Student: The target is a DUF4189 domain-containing protein from Hymenobacter, possibly a single domain of it: MKAFLFLAAFILFPLAKSNAQTAAYLCSQTGAYGYCYGNSNVNGCAYNMCVKYGGTSPYSVFSTSSKGYGALVVGTGSNGVRVIGASGGYSSGADAVNRAKNECISRGGQNIYVADTWNDQN

The starting minibinder is: MARYRLSAAWENGSGFSSPPAELSDALAALRQTIEKASDAELAAIADKVKREGTYLRDNRYEWRDRVVRIHIELD

The two are predicted to dock like this:
């Protein structure tokens, strides 16, 4: 845990120039994902959450600098691999959910469900 | 063997889901997520998941680590 935090702090310095408010990462190989919003280093946070909980090679699925409503939707692709869709910066929760659903479906997600919704005002 | 997912979200605006795994692995990830969960609490959660296929707690201030939501479900 401490070494993980040191890596996050090291990553923080390059990402301090970033204005991202929301980020989501997925590891297609394992199905782990992580997301963070409303924090000083959402890309590092989301990446590290994905790694901590089983992500071996996380990649960014979504990032935005806009505050507002956001959502994360999870599904399963036709090949059995997890897919996710994410959104952020919307003026309404319903629009955020609809966008995240559409993003998940566009990546082949089936049997989708809304894993989280939020209103990022930081 | 049945596969389960652990997902959780924190008050500070973060969350995750683990890869699908055996229930014992999902519970180990849960203990890592909430360090002070007792063996009795984890056993009760395990029993509920085995009976119903799911466990959801959506009450952010009742866990010591300020977790907003915890969800273990059949994959």
């Amino acid at each position: 845990m401490k070494a993980f935090l040191f890596l996050a702090a090291f990553i923080l310095f390059p990402l301090a120039k970033s204005n991202a408010q929301t980020a989501a990462y997925l590891c297609s190989q394992t199905g782990a994902y992580g997301y963070c919003y409303g924090n000083s280093n959402v890309n590092g946070c989301a990446y590290n959450m994905c790694v901590k909980y089983g992500g071996t090679s996380p990649y960014s699925v979504f990032s935005t600098s806009s505050k507002g409503y956001g959502a994360l939707v999870v599904g399963t692709g036709s090949n059995g691999v997890r897919v996710i869709g994410a959104s952020g910066g919307y003026s309404s929760g319903a629009d955020a959910v609809n966008r995240a659903k559409n993003e998940c479906i566009s990546r082949g997600g089936q049997n989708i469900y809304v894993a989280d919704t939020w209103n990022d005002q930081n | 063997m049945a596969r389960y997912r652990l997902s959780a979200a924190w008050e500070n605006g973060s969350g995750f889901s683990s890869p699908p795994a055996e229930l014992s692995d999902a519970l180990a990830a849960l203990r890592q997520t909430i360090e002070k969960a007792s063996d009795a609490e984890l056993a009760a959660i395990a029993d509920k998941v085995k009976r119903e296929g799911t466990y959801l707690r959506d009450n952010r201030y009742e866990w010591r680590d300020r977790v907003v939501r915890i969800h273990i479900e059949l994959d």

Tutor: All structures and outcomes here are computed predictions, with no binding measurements behind them.

Student: The first trial makes S18D in a binder loop and T33S in its first helix. What happens?

Tutor: The starting design has no reliable pose, so neither old residue has known partners. The predicted effect is negative, and both mutations are dropped. The placement stays uncertain, leaving no contacts to explain why.

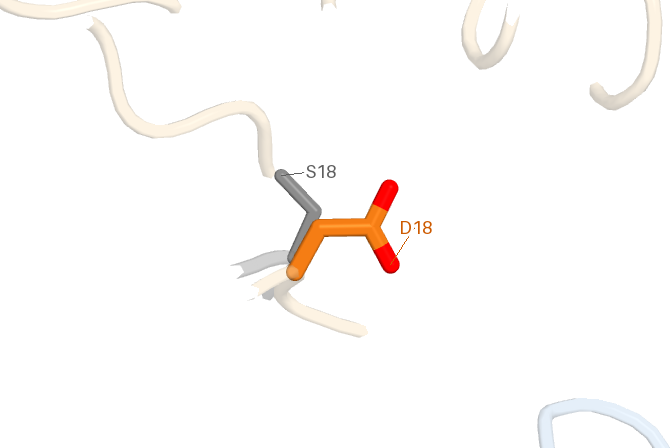
S18D, with the old binder overlaid on the new pose and no target residue nearby; close-ups show old side chains in gray, new ones in orange and target residues in blue. The close-ups each come from a single predicted structure, whose polar contacts are dashed; the text follows the consensus of the predictions, so the two can differ.

Student: What about S14W and F16L, in the binder's second strand?

Tutor: Again, the old residues have no established contacts. The pair scores below the parent sequence and is discarded. Swapping a small side chain for a large aromatic, and an aromatic for leucine, yields no dependable pose.

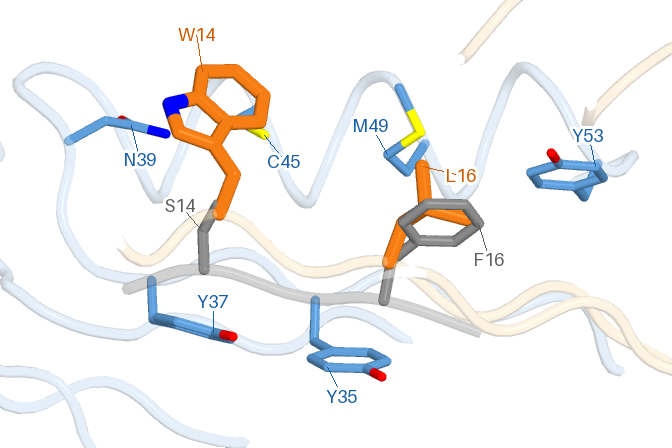
S14W and F16L, with the old binder overlaid on the new pose, near target Tyr35, Tyr37, Met49 and Tyr53.

Student: And W10E in the first strand, with P19R in a loop?

Tutor: Neither Trp10 nor Pro19 can be placed against the target yet. Replacing them with charged residues is expected to hurt, so the parent sequence stays. This variant is also too uncertainly placed to suggest a cause.

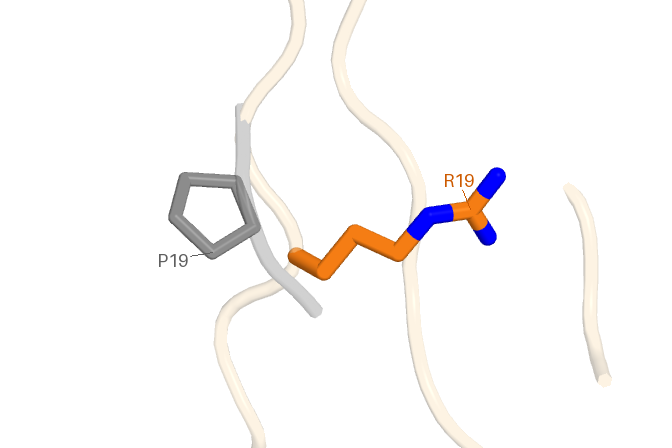
P19R, with the old binder overlaid on the new pose and no target residue close enough to draw.

Student: Next come L27V in the first helix and S38T in a loop, neither with known partners.

Tutor: The predicted effect is strongly positive, and this becomes the parent sequence. A credible pose appears, with binder Gly13, Gly15 and Ser17 forming backbone hydrogen bonds to target Tyr37, Tyr35 and Tyr33, like neighboring strands in a sheet. Yet neither Val27 nor Thr38 consistently touches the target, so their contacts don't explain the gain. One or both may act through the binder's own fold.

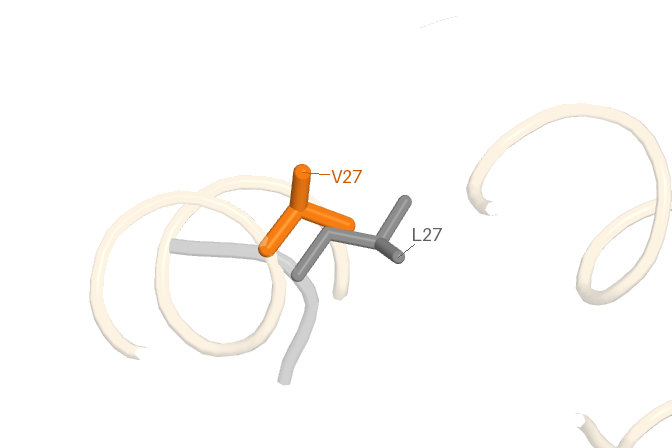
L27V, with no target residue close enough to draw.

Student: How do S17R and I34P fare?

Tutor: Besides its backbone bond, binder Ser17 rests against target Tyr33 and hydrogen-bonds to target Arg82. Binder Ile34, in a loop, has no regular partner. The pair is computed to be highly unfavorable and is dropped. The pose becomes unreliable, perhaps because arginine puts bulk and positive charge beside the target's Arg82, though proline could also distort the binder.

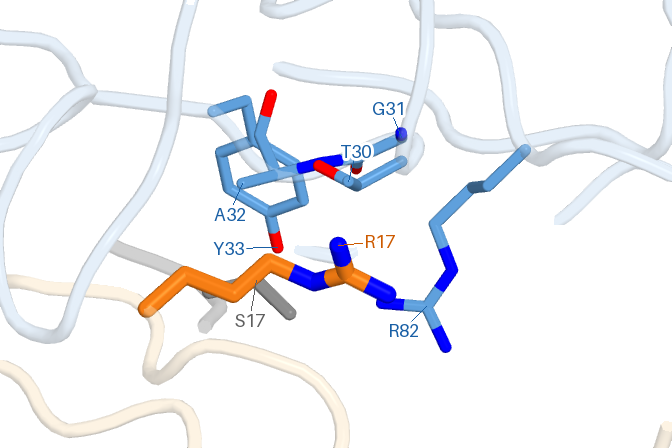
S17R, overlaid on the parent's pose, near target Tyr33 and Arg82.

Student: Suppose Ser17 changes through S17L, together with R69P.

Tutor: Arg69, in the binder's fourth strand, hydrogen-bonds to the backbone of target Ala115. This variant scores far below the parent sequence, which stays. Leu17 keeps the backbone bond and lies against target Tyr33 and Arg82, but cannot replace serine's side-chain hydrogen bond. Pro69 has no lasting target contact. Elsewhere, binder Arg5 loses its bond to target Thr30, and binder Pro19 and Ala29 leave target Tyr53, suggesting a wider shift.

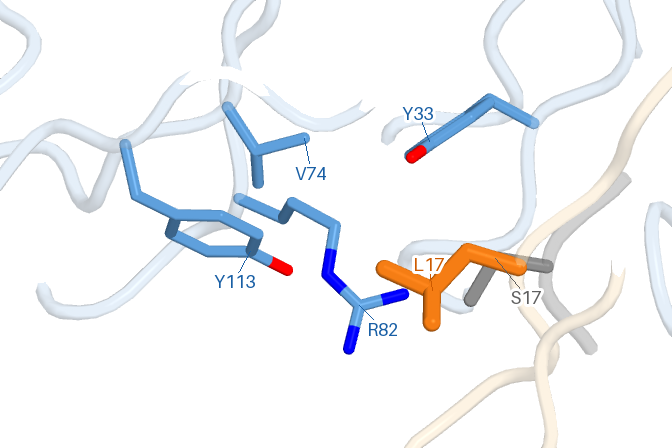
S17L beside target Tyr33, Val74, Arg82 and Tyr113.

Student: What do A9S and G15K do?

Tutor: Binder Ala9, in the first strand, only grazes target Tyr35 and Asp116, while Gly15 pairs with the backbone of that tyrosine. The mutations are predicted to destabilize the complex severely and are not kept. No clear pose remains. Lysine may not fit where glycine lets the strands approach, although A9S could contribute.

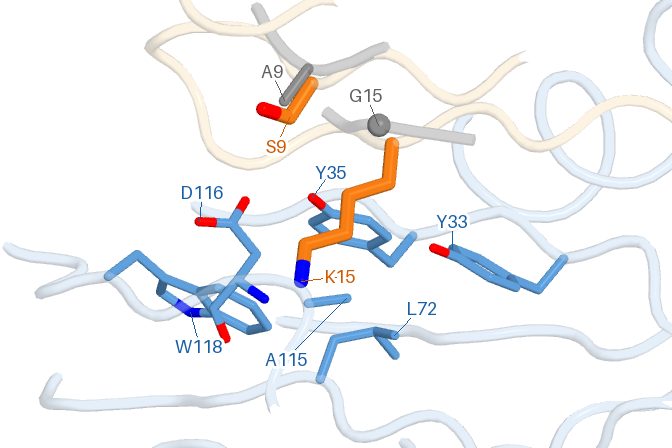
A9S and G15K, overlaid on the parent's pose, near target Tyr33, Tyr35 and Asp116.

Student: Then what about G15A, with Q32V?

Tutor: Alanine adds just a methyl at that strand pairing, and Gln32, in the binder's first helix, merely brushes target Tyr53. The pair is expected to hurt badly, so it is discarded. The placement is uncertain again. Position 15 may have no room for any side chain, but valine is also a poorer helix former than glutamine.

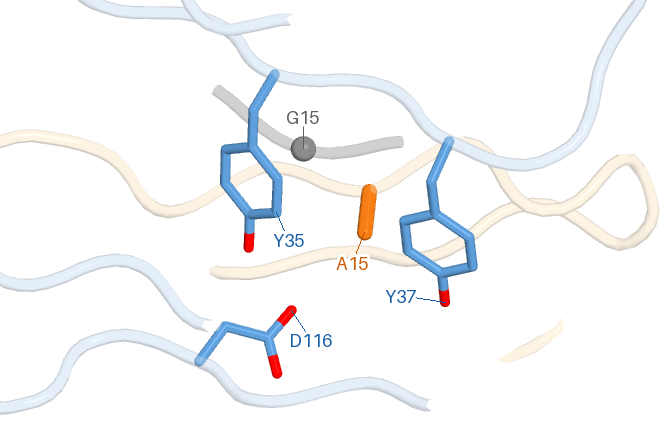
G15A near target Tyr35, Tyr37 and Asp116.

Student: The next trial combines G13L and P19S.

Tutor: Binder Gly13 pairs with the backbone of target Tyr37, and binder Pro19 nestles against target Thr30, Ala32, Tyr53 and Gly54. The predicted effect is strongly negative, and the parent sequence stays. With no trustworthy pose, I can only infer that leucine disturbs one end of the paired strand, or serine removes a rigid, nonpolar contact beyond the other.

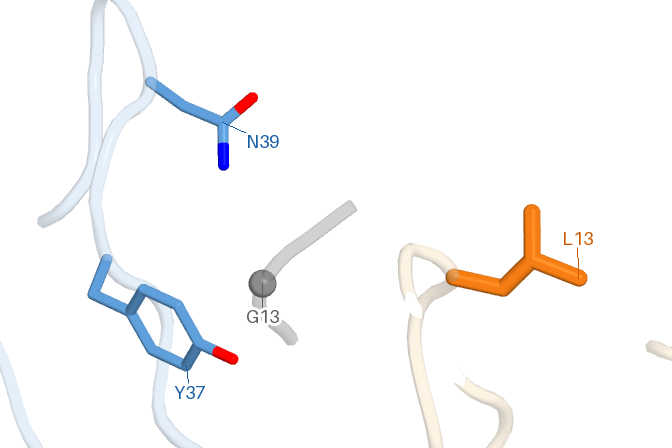
G13L, overlaid on the parent's pose, near target Tyr37 and Asn39.

Student: And R5L with A9V, both in the first strand?

Tutor: Binder Arg5 hydrogen-bonds to the backbone of target Thr30 and lies against target Gly31 and Arg82, despite the like charge. Ala9 has only its glancing contacts. The variant scores far below the parent sequence and is dropped. Its pose is unresolved. Leucine removes the charge repulsion but also the side-chain hydrogen bond, which may matter more; valine could add crowding.

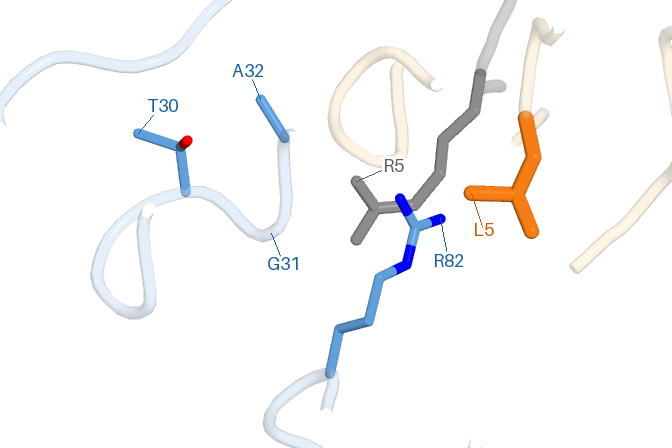
R5L near target Thr30, Gly31, Ala32 and Arg82.

Student: What if Arg5 changes through R5Y, alongside F16E?

Tutor: Binder Phe16 sits against Met49, Lys52 and Tyr53 on the target's helix. This combination is computed to be very unfavorable and is set aside. The model cannot place it reliably. Glutamate probably suits that largely nonpolar patch poorly, even with a lysine nearby, and tyrosine may not reproduce arginine's reach to the target backbone.

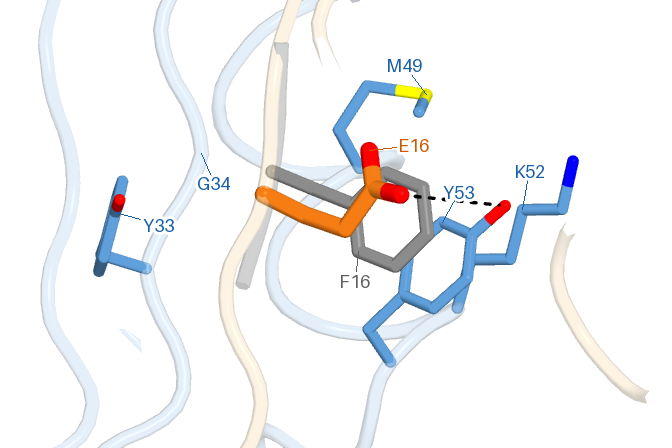
F16E near target Met49, Lys52 and Tyr53.

Student: How does L6F with R69P turn out?

Tutor: Leu6, in the binder's first strand, has no consistent target contact, while Arg69 has its bond to target Ala115. The pair is predicted to destabilize the complex greatly, so neither is kept. Neither new residue engages the target steadily. Binder Arg5 loses its contacts with target Thr30 and Arg82, and binder Pro19 leaves target Tyr53. The resemblance to the earlier R69P variant suggests that proline, lacking a backbone NH, disrupts the fourth strand, though it never appears alone.

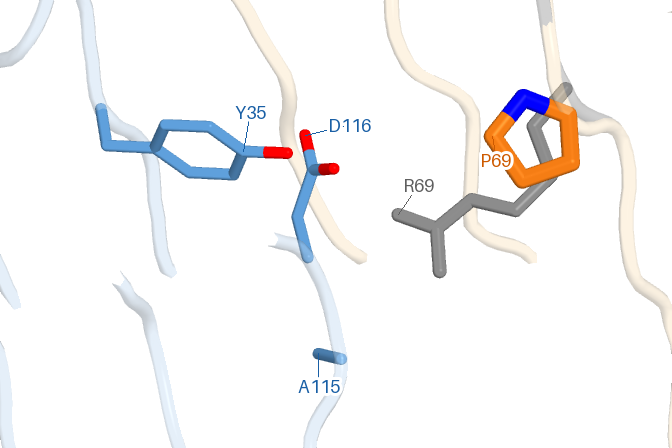
R69P near target Tyr35, Ala115 and Asp116.

Student: What about F16I and P19F?

Tutor: Both old residues touch target Tyr53, with Phe16 also covering target Met49 and Pro19 meeting target Thr30 and Ala32. These mutations are expected to hurt a great deal and are dropped. No convincing pose survives. Both replacements are nonpolar, so shape may be the issue: isoleucine lacks a flat ring, and phenylalanine is much larger than proline.

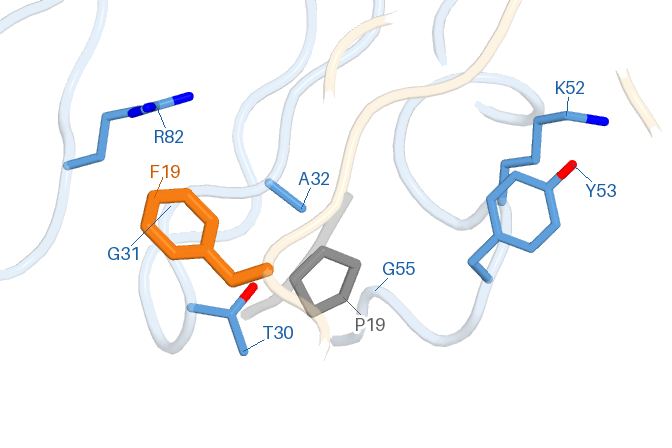
P19F, overlaid on the parent's pose, near target Thr30, Ala32, Lys52 and Tyr53.

Student: Next are S17H and T33W.

Tutor: Binder Ser17 bonds to target Tyr33 and Arg82, and binder Thr33 hydrogen-bonds to target Tyr53. The predicted effect is sharply negative, leaving the parent sequence unchanged. The pose is again in doubt. Each mutation puts a bulky ring in place of a small side chain, so crowding at either site is plausible.

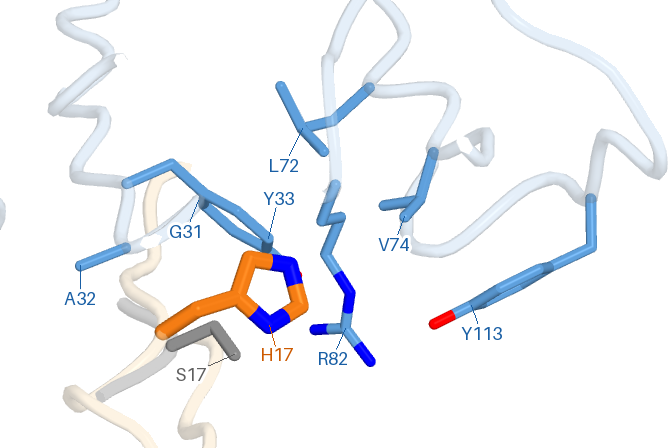
S17H, overlaid on the parent's pose, near target Tyr33, Arg82 and Tyr113.

Student: And G15D with E73Q?

Tutor: Gly15 pairs with target Tyr35. Glu73, in the binder's fourth strand, forms a salt bridge with target Arg82 and a hydrogen bond with target Tyr113. The variant scores far below the parent sequence and is discarded. It has no settled pose. Aspartate may crowd the strand pairing, as suspected for lysine and alanine, while neutral glutamine cannot form the salt bridge.

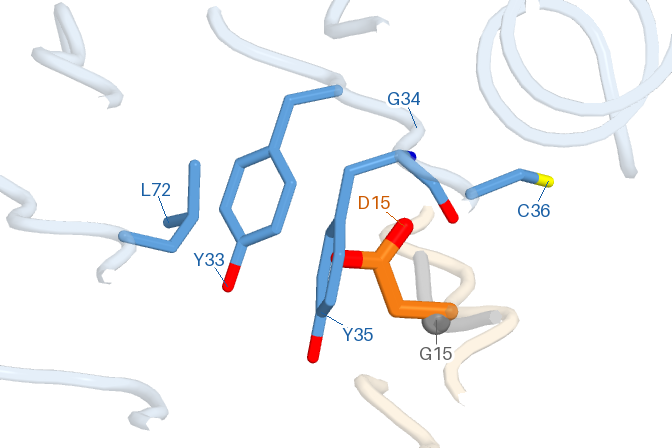
G15D, overlaid on the parent's pose, near target Tyr33, Gly34, Tyr35 and Cys36.

Student: What happens with T33V and R69I?

Tutor: Binder Thr33 and Arg69 hydrogen-bond to target Tyr53 and the backbone of target Ala115, respectively. The pair is computed to be favorable and becomes the parent sequence. Val33 has no steady target contact, Ile69 rests against target Asp116, and binder Arg60 gains a hydrogen bond to target Tyr37. Binder Pro19 and Ala29 leave target Tyr53, so those contacts and both old hydrogen bonds appear dispensable. Unlike proline, isoleucine suits a strand, which may help, but the two mutations' effects cannot be separated.

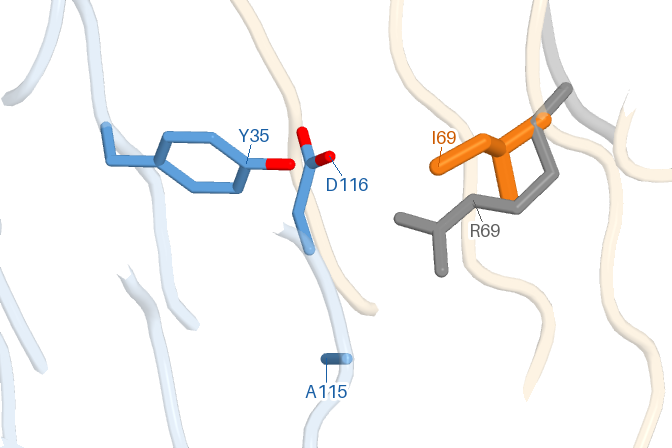
R69I near target Tyr35, Ala115 and Asp116.

Student: How about F16L and S17T?

Tutor: Binder Phe16 now lies against target Met49 and Tyr53, and Ser17 retains its bonds to target Tyr33 and Arg82. The mutations are predicted to destabilize the complex markedly and are not kept. Although both are conservative, the pose becomes unreliable. Leucine may cover the helix less well than a ring, or threonine's extra methyl may not fit.

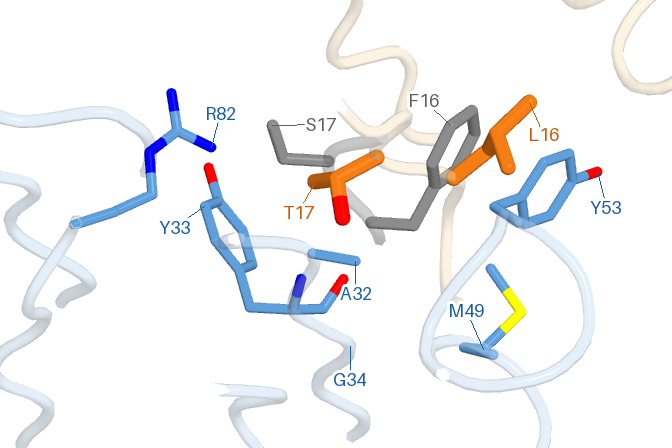
F16L and S17T, overlaid on the parent's pose, near target Tyr33, Met49, Tyr53 and Arg82.

Student: And R60A with I69E?

Tutor: Arg60, in a binder loop, hydrogen-bonds to target Tyr37 and forms a salt bridge with target Asp116, which binder Ile69 also touches. The predicted effect is strongly negative, so the parent sequence stays. No dependable pose emerges. Charge is a likely reason, since the acidic Asp116 would lose a positive partner and gain a negative neighbor.

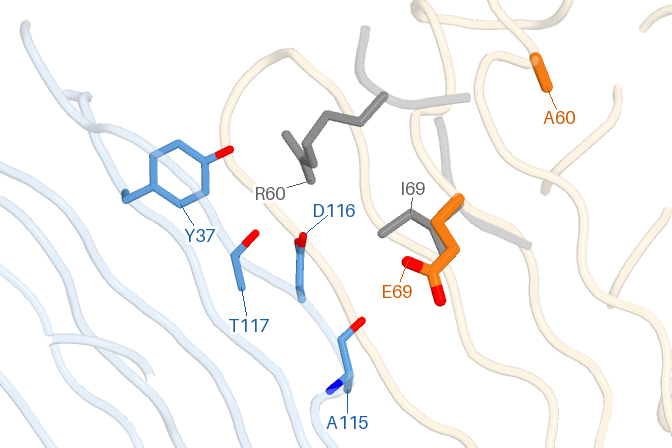
R60A and I69E, overlaid on the parent's pose, near target Tyr37, Ala115, Asp116 and Thr117.

Student: Which design is best overall?

Tutor: The one carrying L27V, T33V, S38T and R69I. It scores far above the start and has a confidently predicted interface: MARYRLSAAWENGSGFSSPPAELSDAVAALRQVIEKATDAELAAIADKVKREGTYLRDNRYEWRDRVVIIHIELD

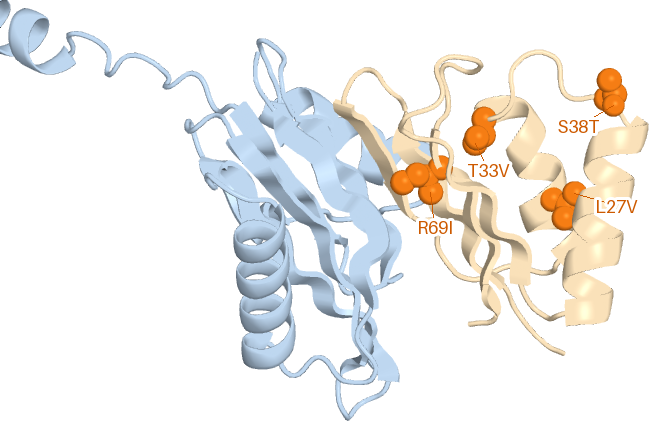
The final complex, with the target pale blue, the binder pale orange and side chains that differ from the start as orange spheres.

Student: So what does this target want from a binder?

Tutor: The predictions favor a strand paired with the backbone of target Tyr33, Tyr35 and Tyr37, with glycines at binder positions 13 and 15 and a small serine at 17 that bonds to target Arg82. Beside it, they favor an aromatic Phe16 against target Met49 and Tyr53, with binder Trp10 and Ser14 also meeting Met49, and a compact Pro19 against target Thr30, Ala32 and Gly54.

Around that core, they favor binder Arg5 reaching the backbone of target Thr30, an acidic Glu73 facing target Arg82 and Tyr113, and a basic Arg60 facing target Asp116 and Tyr37, with Ile69 alongside Asp116. Val27 and Thr38 are worth keeping together, despite making no steady target contact.

They disfavor larger side chains at binder positions 13, 15 and 17, losing the ring at 16, and proline or glutamate at 69. Because every trial changes two residues, each single-position preference remains an inference.